The starting design was a 118-residue nanobody (VHH) modelled against a phage-associated protein from Neisseria. Every structure and binding effect described here was computed, not measured.

Target sequence: MKTSTVVFGGFFMADNGERIQIPVLENPDIREINYFFSVSNFEKKAGVLVFRIIPEPKFGNTELTIYFEEGCYLPMIQTILEDGDIEVKNLKTENYSGKAREILGDSYPIEHTSKNISAIQNIISEFIRQKQTPAPMV

Starting design: EVQLVESGGGLVQPGGSLTLSCAASGFTFSDYIRGWYRQAPGKKRELVAGVTRSGWTLYMDSVKGRFTISRDNAKNSVYLQMNSLRAEDTAVYYCAAGDGYTGGPNYWGQGTLVTVSS

Computed backbone of the complex, before any changes:
Amino acid sequence: MKTSTVVFGGFFMADNGERIQIPVLENPDIREINYFFSVSNFEKKAGVLVFRIIPEPKFGNTELTIYFEEGCYLPMIQTILEDGDIEVKNLKTENYSGKAREILGDSYPIEHTSKNISAIQNIISEFIRQKQTPAPMV
Amino acid sequence: EVQLVESGGGLVQPGGSLTLSCAASGFTFSDYIRGWYRQAPGKKRELVAGVTRSGWTLYMDSVKGRFTISRDNAKNSVYLQMNSLRAEDTAVYYCAAGDGYTGGPNYWGQGTLVTVSS
């Protein structure tokens, strides 16, 4: 019988630049994720969340990563294509303004970012339940 | 009817230890998350330690290595072992429980005072 799980981890950035590891959680329940967001003061912090599918699939989505800094969020899904190439899926947009937002020292199209933490929580919920691309992403 | 009853608070010298206990009763909610919060004078209530039904734990940074949260699902009880106590740990400590769907606690105890003083 073949099974897969999601493993949740990541880190917060401390004021001194060191990484503060989030305790690893195998096969997270959405209630554990909701609790994490409710108690972490997430909107005032910076760091990375990782939801990785284990074992790594041959094709398809492999992980959801959320970069965050001071109430700005960048969700990304890594996908292995049938030809072996790696693709990154982002929030949907019809147009790119050319404006960028800095997150964790790197620059990203502003349209790939969000300030709506509830939307990010919904993306996480859908991903951990189904391991499919959440509706607002391509 | 849900009730959370705290015990174990009191006065302790710096470097000392206390164990807080919280017993829950009630049959109308899921207590998937349980936790301890504290509120010092003039400050906002803050998470000290949390534990899920599956045993996943979270601690605030300042208490890591000194405090240990545990839960006994058979007894509907949660404990906070507090070691190496410091003056800044002085606060009213609240037991909390929640179903996990709204993100945070749905129910709170009345609080128990912990005073760390020489």
């Amino acid at each position: 019988m073949k099974t897969s799980t999601v493993v949740f981890g990541g880190f917060f950035m401390a004021d001194n630049g060191e990484r503060i590891q989030i305790p690893v959680l195998e096969n997270p329940d959405i209630r554990e994720i909701n609790y994490f967001f409710s108690v972490s003061n997430f909107e005032k912090k910076a760091g990375v969340l990782v939801f990785r599918i284990i074992p790594e699939p041959k094709f398809g989505n492999t992980e959801l990563t959320i970069y965050f800094e001071e109430g700005c969020y960048l969700p990304m899904i890594q996908t292995i294509l049938e030809d072996g190439d790696i693709e990154v899926k982002n929030l949907k947009t019809e147009n790119y303004s050319g404006k960028a937002r800095e997150i964790l020292g790197d620059s990203y199209p502003i349209e790939h970012t969000s300030k709506n933490i509830s939307a990010i929580q919904n993306i996480i919920s859908e991903f951990i339940r189904q391991k499919q691309t959440p509706a607002p992403m391509v | 009817e849900v009730q959370l009853v705290e015990s174990g608070g009191g006065l302790v010298q710096p470097g000392g230890s206390l164990t807080l206990s919280c017993a829950a009763s009630g049959f109308t909610f899921s207590d998937y998350i349980r936790g301890w919060y504290r509120q010092a004078p003039g400050k906002k209530r803050e998470l000290v330690a949390g534990v899920t039904r599956s045993g996943w734990t979270l601690y605030m940074d300042s208490v890591k290595g000194r405090f240990t949260i545990s839960r006994d699902n058979a007894k509907n009880s949660v404990y906070l072992q507090m070691n190496s106590l410091r003056a800044e740990d002085t606060a009213v400590y609240y037991c909390a429980a929640g179903d996990g769907y709204t993100g945070g606690p749905n129910y709170w105890g009345q609080g128990t005072l912990v005073t760390v003083s020489s």

Numbering runs sequentially along each chain, not by an antibody scheme. The nanobody sat across a helical stretch of the target and a neighbouring loop. In CDR2, T52 and S54 hydrogen-bonded to target E32, while W56 and L58 lay against a largely hydrophobic patch that included target F8, P23, L25 and F36. In CDR1, Y32 met target D29, R31 and E32, and I33 rested on target Y35. Framework L47 touched target V39, and CDR3 reached target R31, N34 and S38.

## Trial 1: G98D

Binder G98, in CDR3, had no steady contact with the target. The mutation to aspartate greatly improved predicted engagement, and the variant became the incumbent, the best design so far. D98 only grazed target Y35. Elsewhere, the backbone of binder D31 gained a hydrogen bond to target R31, while binder Y32 left target R31 and E32, and binder W56 also came off E32. These contacts do not readily explain the gain; replacing a flexible glycine may have steadied CDR3.

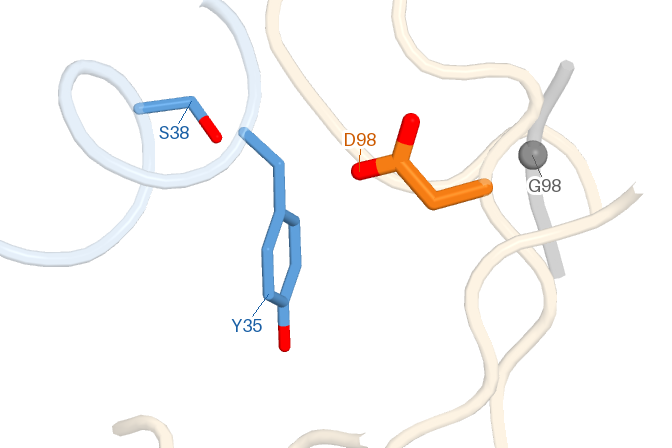
G98D is shown with the old residue in gray, the new side chain in orange, and target Y35 and S38 in blue. Dashes in these pictures mark polar contacts in a single prediction; the text follows the consensus of the predictions, so the two can differ.

## Trial 2: T52N

Binder T52, in CDR2, both hydrogen-bonded to target E32 and packed against it. T52N likely made the nanobody a far looser binder than the incumbent and was dropped. No reliable pose emerged. Asparagine can also donate hydrogen bonds, but its longer reach may not suit the spacing to E32.

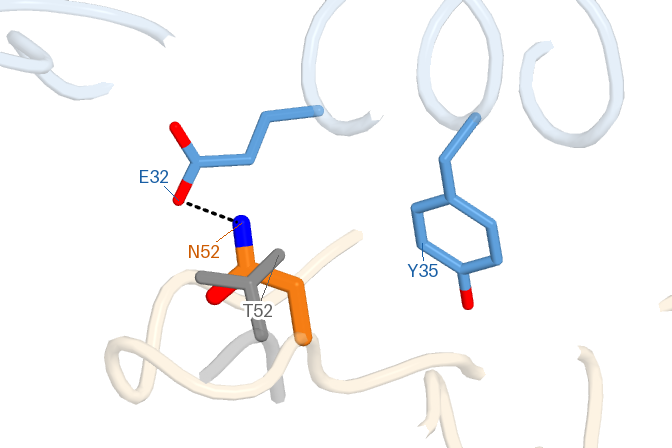
T52N is shown beside target E32 and Y35.

## Trial 3: R53Y/W56R

In CDR2, R53 sat near the like charge of target R31, while W56 covered target F8, P23, L25 and F36 and bonded to the P23 backbone. The predicted consequence was much weaker binding, so the incumbent stood. The variant could not be placed with confidence. A charge on the hydrophobic patch is a plausible cause, though the two mutations were not separated.

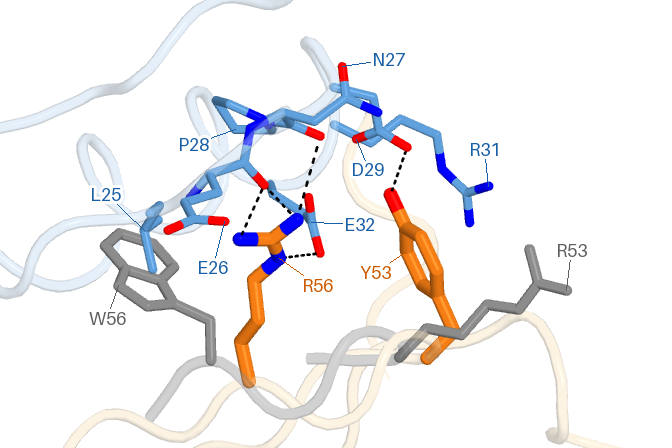
R53Y/W56R is shown with target residues including L25, D29, R31 and E32.

## Trial 4: G35A/R53F

Binder G35, in CDR1, made no consistent contact, and binder R53 still faced target R31. Modelled engagement improved, and both mutations were carried forward. Binder A35 just brushed target Y35, whereas F53 packed against target D29, R31 and E32. Phenylalanine probably removed a repulsion and covered the nonpolar portions of those charged side chains, although this trial alone cannot divide the credit.

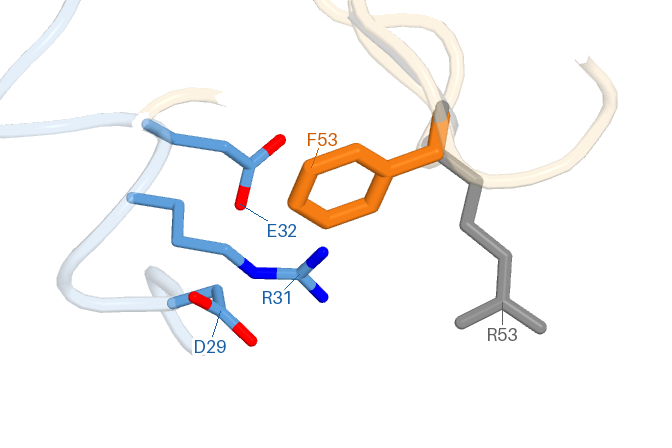
R53F is shown against target D29, R31 and E32.

## Trial 5: T52H

Histidine replaced binder T52, the hydrogen-bond and packing partner of target E32. The result was expected to bind far more loosely than the incumbent and was set aside. Its pose was uncertain. As with asparagine, a larger side chain may not fit where the short threonine did.

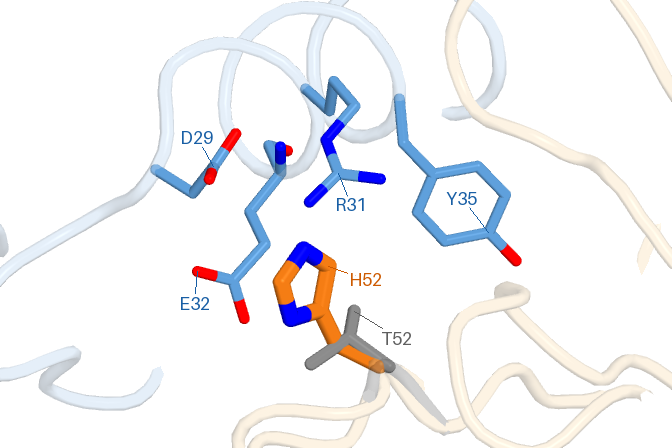
T52H is laid onto the earlier design's pose near target D29, R31, E32 and Y35.

## Trial 6: F53D

Binder F53 lay across target D29, R31 and E32. Changing it to aspartate sharply weakened computed binding, and the incumbent remained. D53 formed a salt bridge with target R31 but also sat close to the negative E32. The bridge apparently could not repay that repulsion and the lost aromatic packing.

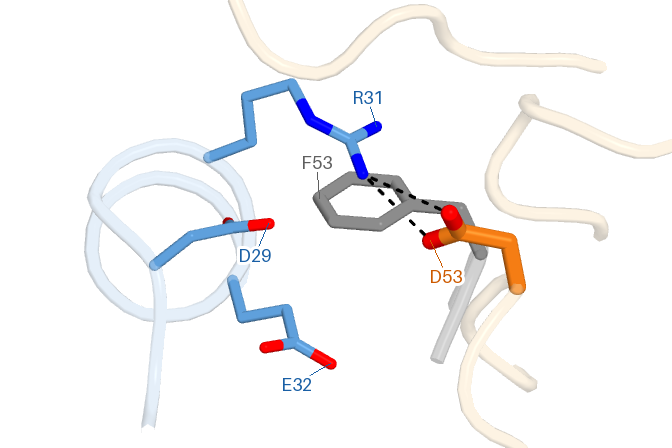
F53D is shown with target D29, R31 and E32.

## Trial 7: W56G

Binder W56 spanned target F8, P23, L25 and F36, and in this incumbent bonded to the backbone of both P23 and V24. With glycine there, predicted engagement fell steeply, and the mutation was not kept. No dependable pose was found. Removing the side chain presumably stripped away both the hydrophobic cover and the indole's hydrogen bonding.

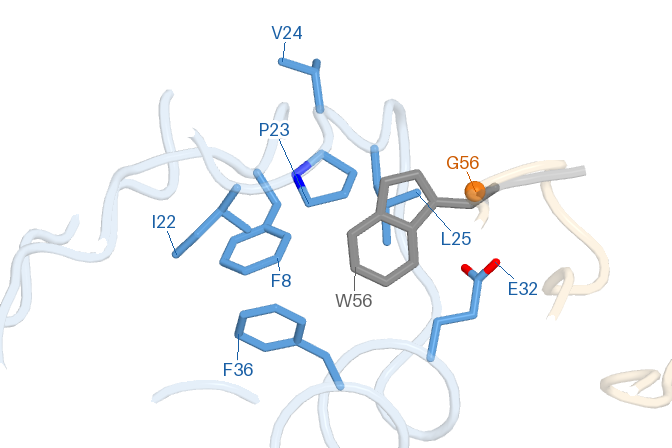
W56G is shown amid target residues including F8, P23, V24, L25 and F36.

## Trial 8: A35Y/T52Y

Binder A35 lightly touched target Y35, and binder T52 held target E32. Tyrosines at both positions likely made a much looser binder, leaving the incumbent in place. The modelled placement was unreliable. Crowding by either ring could be responsible, which would agree with the earlier enlargements of binder T52.

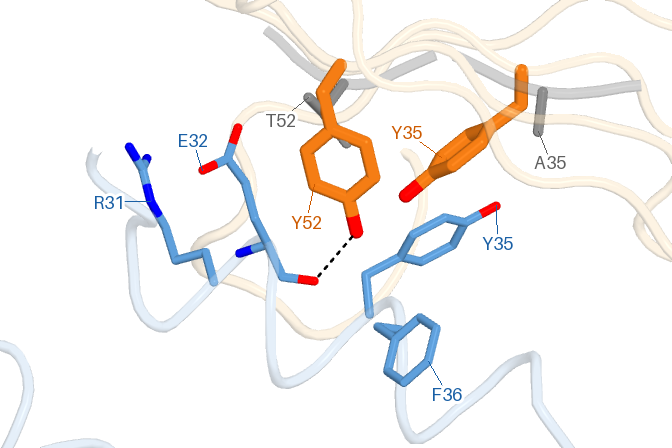
Binder A35Y/T52Y is shown with target R31, E32, Y35 and F36.

## Trial 9: W56F/T57A

Binder W56 occupied the hydrophobic patch and bonded to the target loop's backbone, while its CDR2 neighbour T57 skimmed target P23. The pair greatly weakened predicted binding and was discarded. F56 kept target P23, L25 and F36 but lost F8 and the hydrogen bonds. A57 still skimmed target P23, and binder L58 no longer packed there. An aromatic ring alone seems insufficient at position 56, though T57A may have contributed.

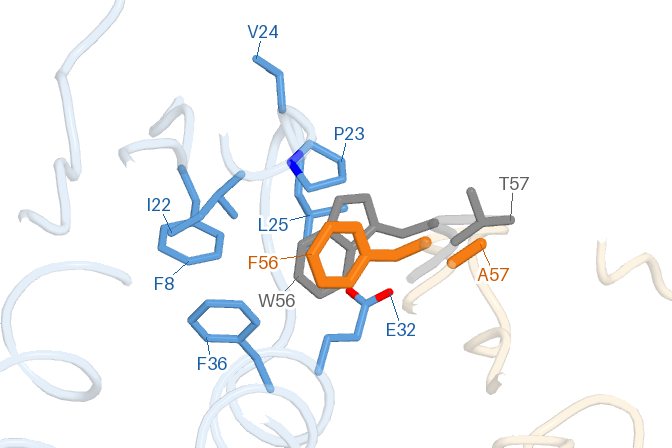
W56F/T57A is shown with target residues including F8, P23, L25 and F36.

## Trial 10: S54E/G100Y

Binder S54, in CDR2, hydrogen-bonded to target E32, and G100, in CDR3, made glancing contact with target R31 and N34. Computed engagement dropped far below that of the incumbent, which stayed. There was no trustworthy pose to inspect. Glutamate could repel target E32, and tyrosine could crowd the helix; either might explain the loss.

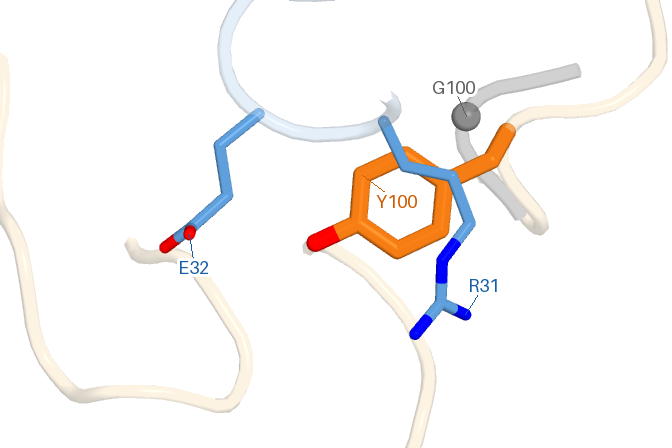
G100Y is laid onto the earlier design's pose beside target R31 and E32.

## Trial 11: W56Y/L58I

Binder W56 lay on target F8, P23, L25 and F36, and nearby L58 on target P23, Y35 and F36. The variant was predicted to bind more loosely and was not adopted. Y56 kept a bond to the target P23 backbone and packed on P23 and L25, but missed F8 and F36. I58 traded target P23 for V39. The retained hydrogen bond may be why the loss was milder than with phenylalanine, although the accompanying mutations differed.

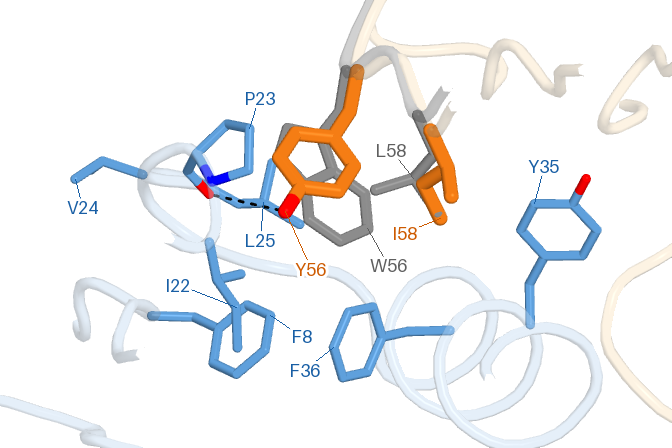
W56Y/L58I is shown with target residues including F8, P23, L25, Y35 and F36.

## Trial 12: I33L/A35T

Both CDR1 residues faced target Y35, with I33 packed against it and A35 only just in reach. The modelled consequence was weaker binding, so the incumbent held. L33, T35 and binder L47 all now packed on target Y35, binder W56 regained target E32, and binder D61 formed a salt bridge with target K45. These added contacts leave the decline unexplained.

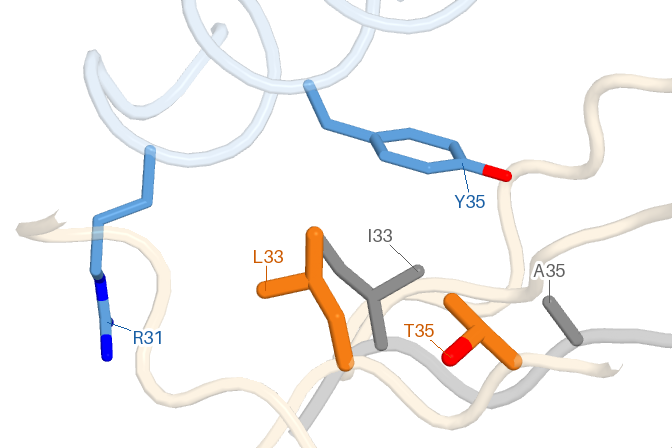
Binder I33L/A35T is shown near target R31 and Y35.

## Trial 13: D31Q/G100E

Binder D31, in CDR1, grazed target R31, and binder G100 grazed target R31 and N34. Predicted engagement was reduced, and neither mutation was retained. Q31 made a backbone hydrogen bond to target R31, E100 packed on target Y35 and bonded to S38, and binder W56 met target E32. The contacts do not account for the loss; the CDR3 backbone may favor glycine at position 100.

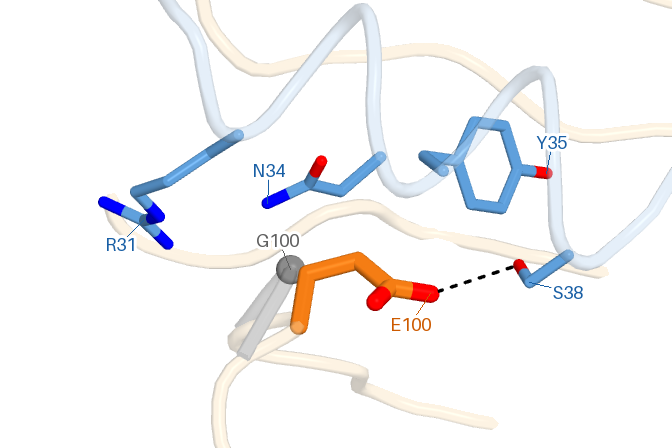
G100E is shown with target R31, N34, Y35 and S38.

## Trial 14: A35G/G103N

Binder A35 had marginal contact with target Y35, as did G103, in CDR3, with target S38. A35G/G103N likely made a tighter binder, and it became the incumbent. Neither new residue touched the target consistently, so any benefit was probably indirect, perhaps through loop shape. The return to glycine also suggests that alanine was not essential to the gain in trial 4.

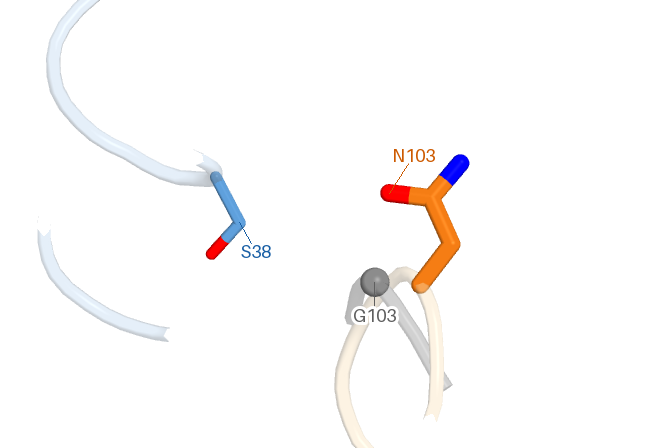
G103N is shown near target S38.

## Trial 15: F53R/Y101F

Binder F53 covered target D29, R31 and E32, and Y101, in CDR3, leaned on target R31. Together the mutations greatly weakened predicted binding and were rejected. F101 preserved its packing, whereas R53 lost the phenylalanine's contacts and put a positive charge back beside target R31. Given the result for F53D alone, position 53 is the likelier cause.

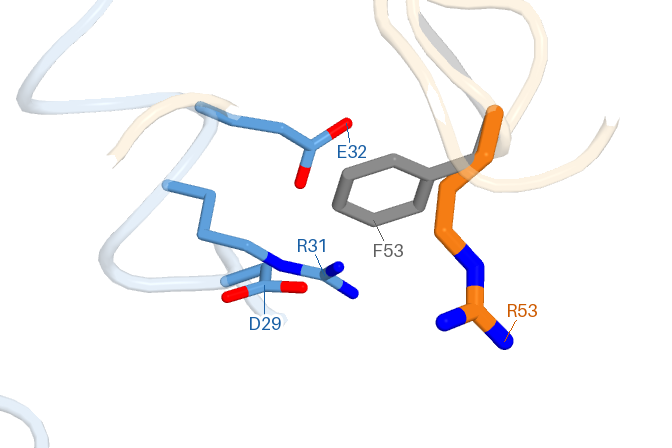
F53R is shown facing target D29, R31 and E32.

## Trial 16: G50Y/G100W

Binder G50, in CDR2, brushed target Y35, and the backbone of binder G100 hydrogen-bonded to target N34. Modelled engagement was greatly reduced, and the incumbent was unchanged. The variant had no convincing pose. Large rings in place of glycines may have obstructed a close approach to the helix or distorted the loops.

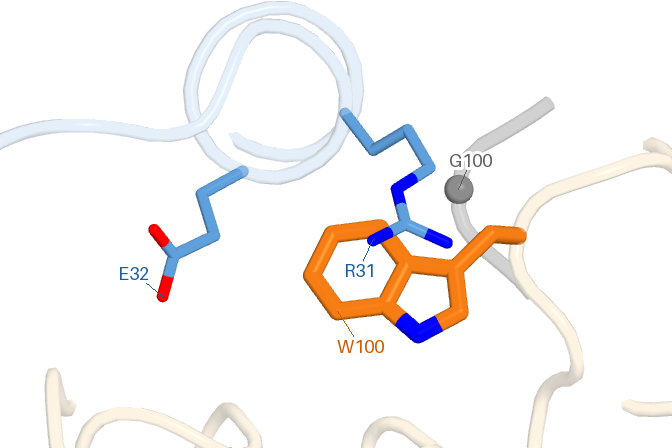
G100W is shown beside target R31 and E32.

## Trial 17: I33L/G100T

Binder I33 rested on target Y35, and binder G100 made its backbone bond to target N34. The pair likely made a looser binder and was not carried forward. L33 kept its packing, but T100 had no stable contact. Binder T52 and Y101 gained packing on target Y35, and binder T102 on target N34. Losing the backbone bond may have outweighed these additions, though I33L also appeared in the decline of trial 12.

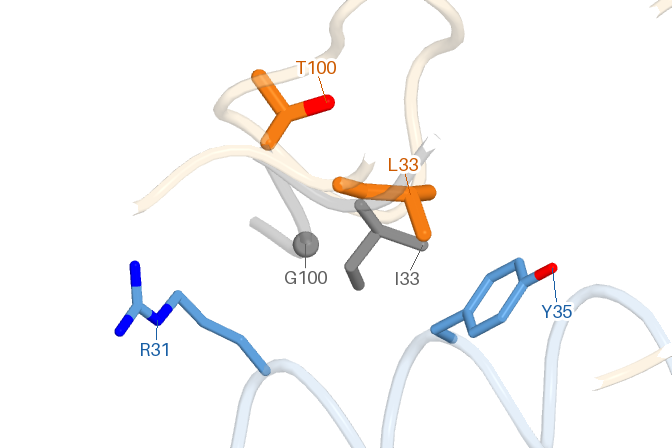
I33L/G100T is shown with target R31 and Y35.

## The final design and what the target favors

The best design overall came from trial 14. It differed from the start by R53F/G98D/G103N, had a confidently modelled interface, and was predicted to bind far better than the start.

Final design: EVQLVESGGGLVQPGGSLTLSCAASGFTFSDYIRGWYRQAPGKKRELVAGVTFSGWTLYMDSVKGRFTISRDNAKNSVYLQMNSLRAEDTAVYYCAADDGYTNGPNYWGQGTLVTVSS

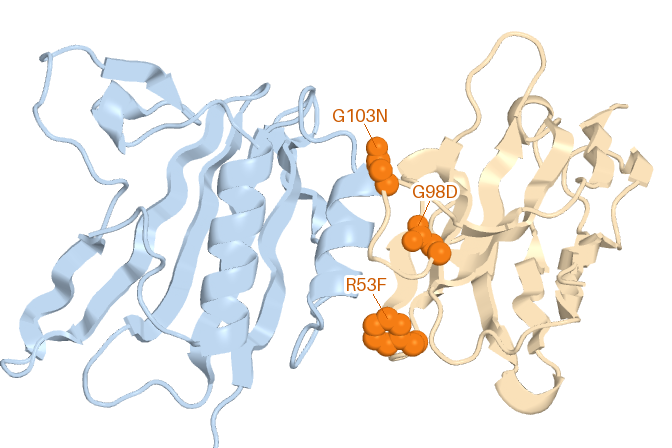
The final complex is shown with the target in pale blue, the binder in pale orange, and the side chains that differ from the start as orange spheres.

The predictions favor an interface carried by CDR2. Binder position 56 did best as tryptophan, which both covered target F8, P23, L25 and F36 and hydrogen-bonded to the loop backbone, with L58 packed alongside. Position 53 favored a neutral aromatic ring over the mixed charges of target D29, R31 and E32. Target E32 was best served by the small hydroxyl side chains of binder T52 and S54, with firmer evidence for T52.

Around that core, the predictions favor keeping binder I33 on target Y35, L47 on target V39, Y101 on target R31, and G100 with its backbone bonded to target N34. Aspartate at binder position 98 helped greatly despite minimal contact, while N103 was supported only as part of a pair. The predictions argue against a charge at binder position 53, a larger side chain at 52, any of the tested replacements for W56 and, on paired evidence only, a side chain at 100 or a bulky ring at 35 or 50. Extra contacts alone were no assurance of better predicted binding.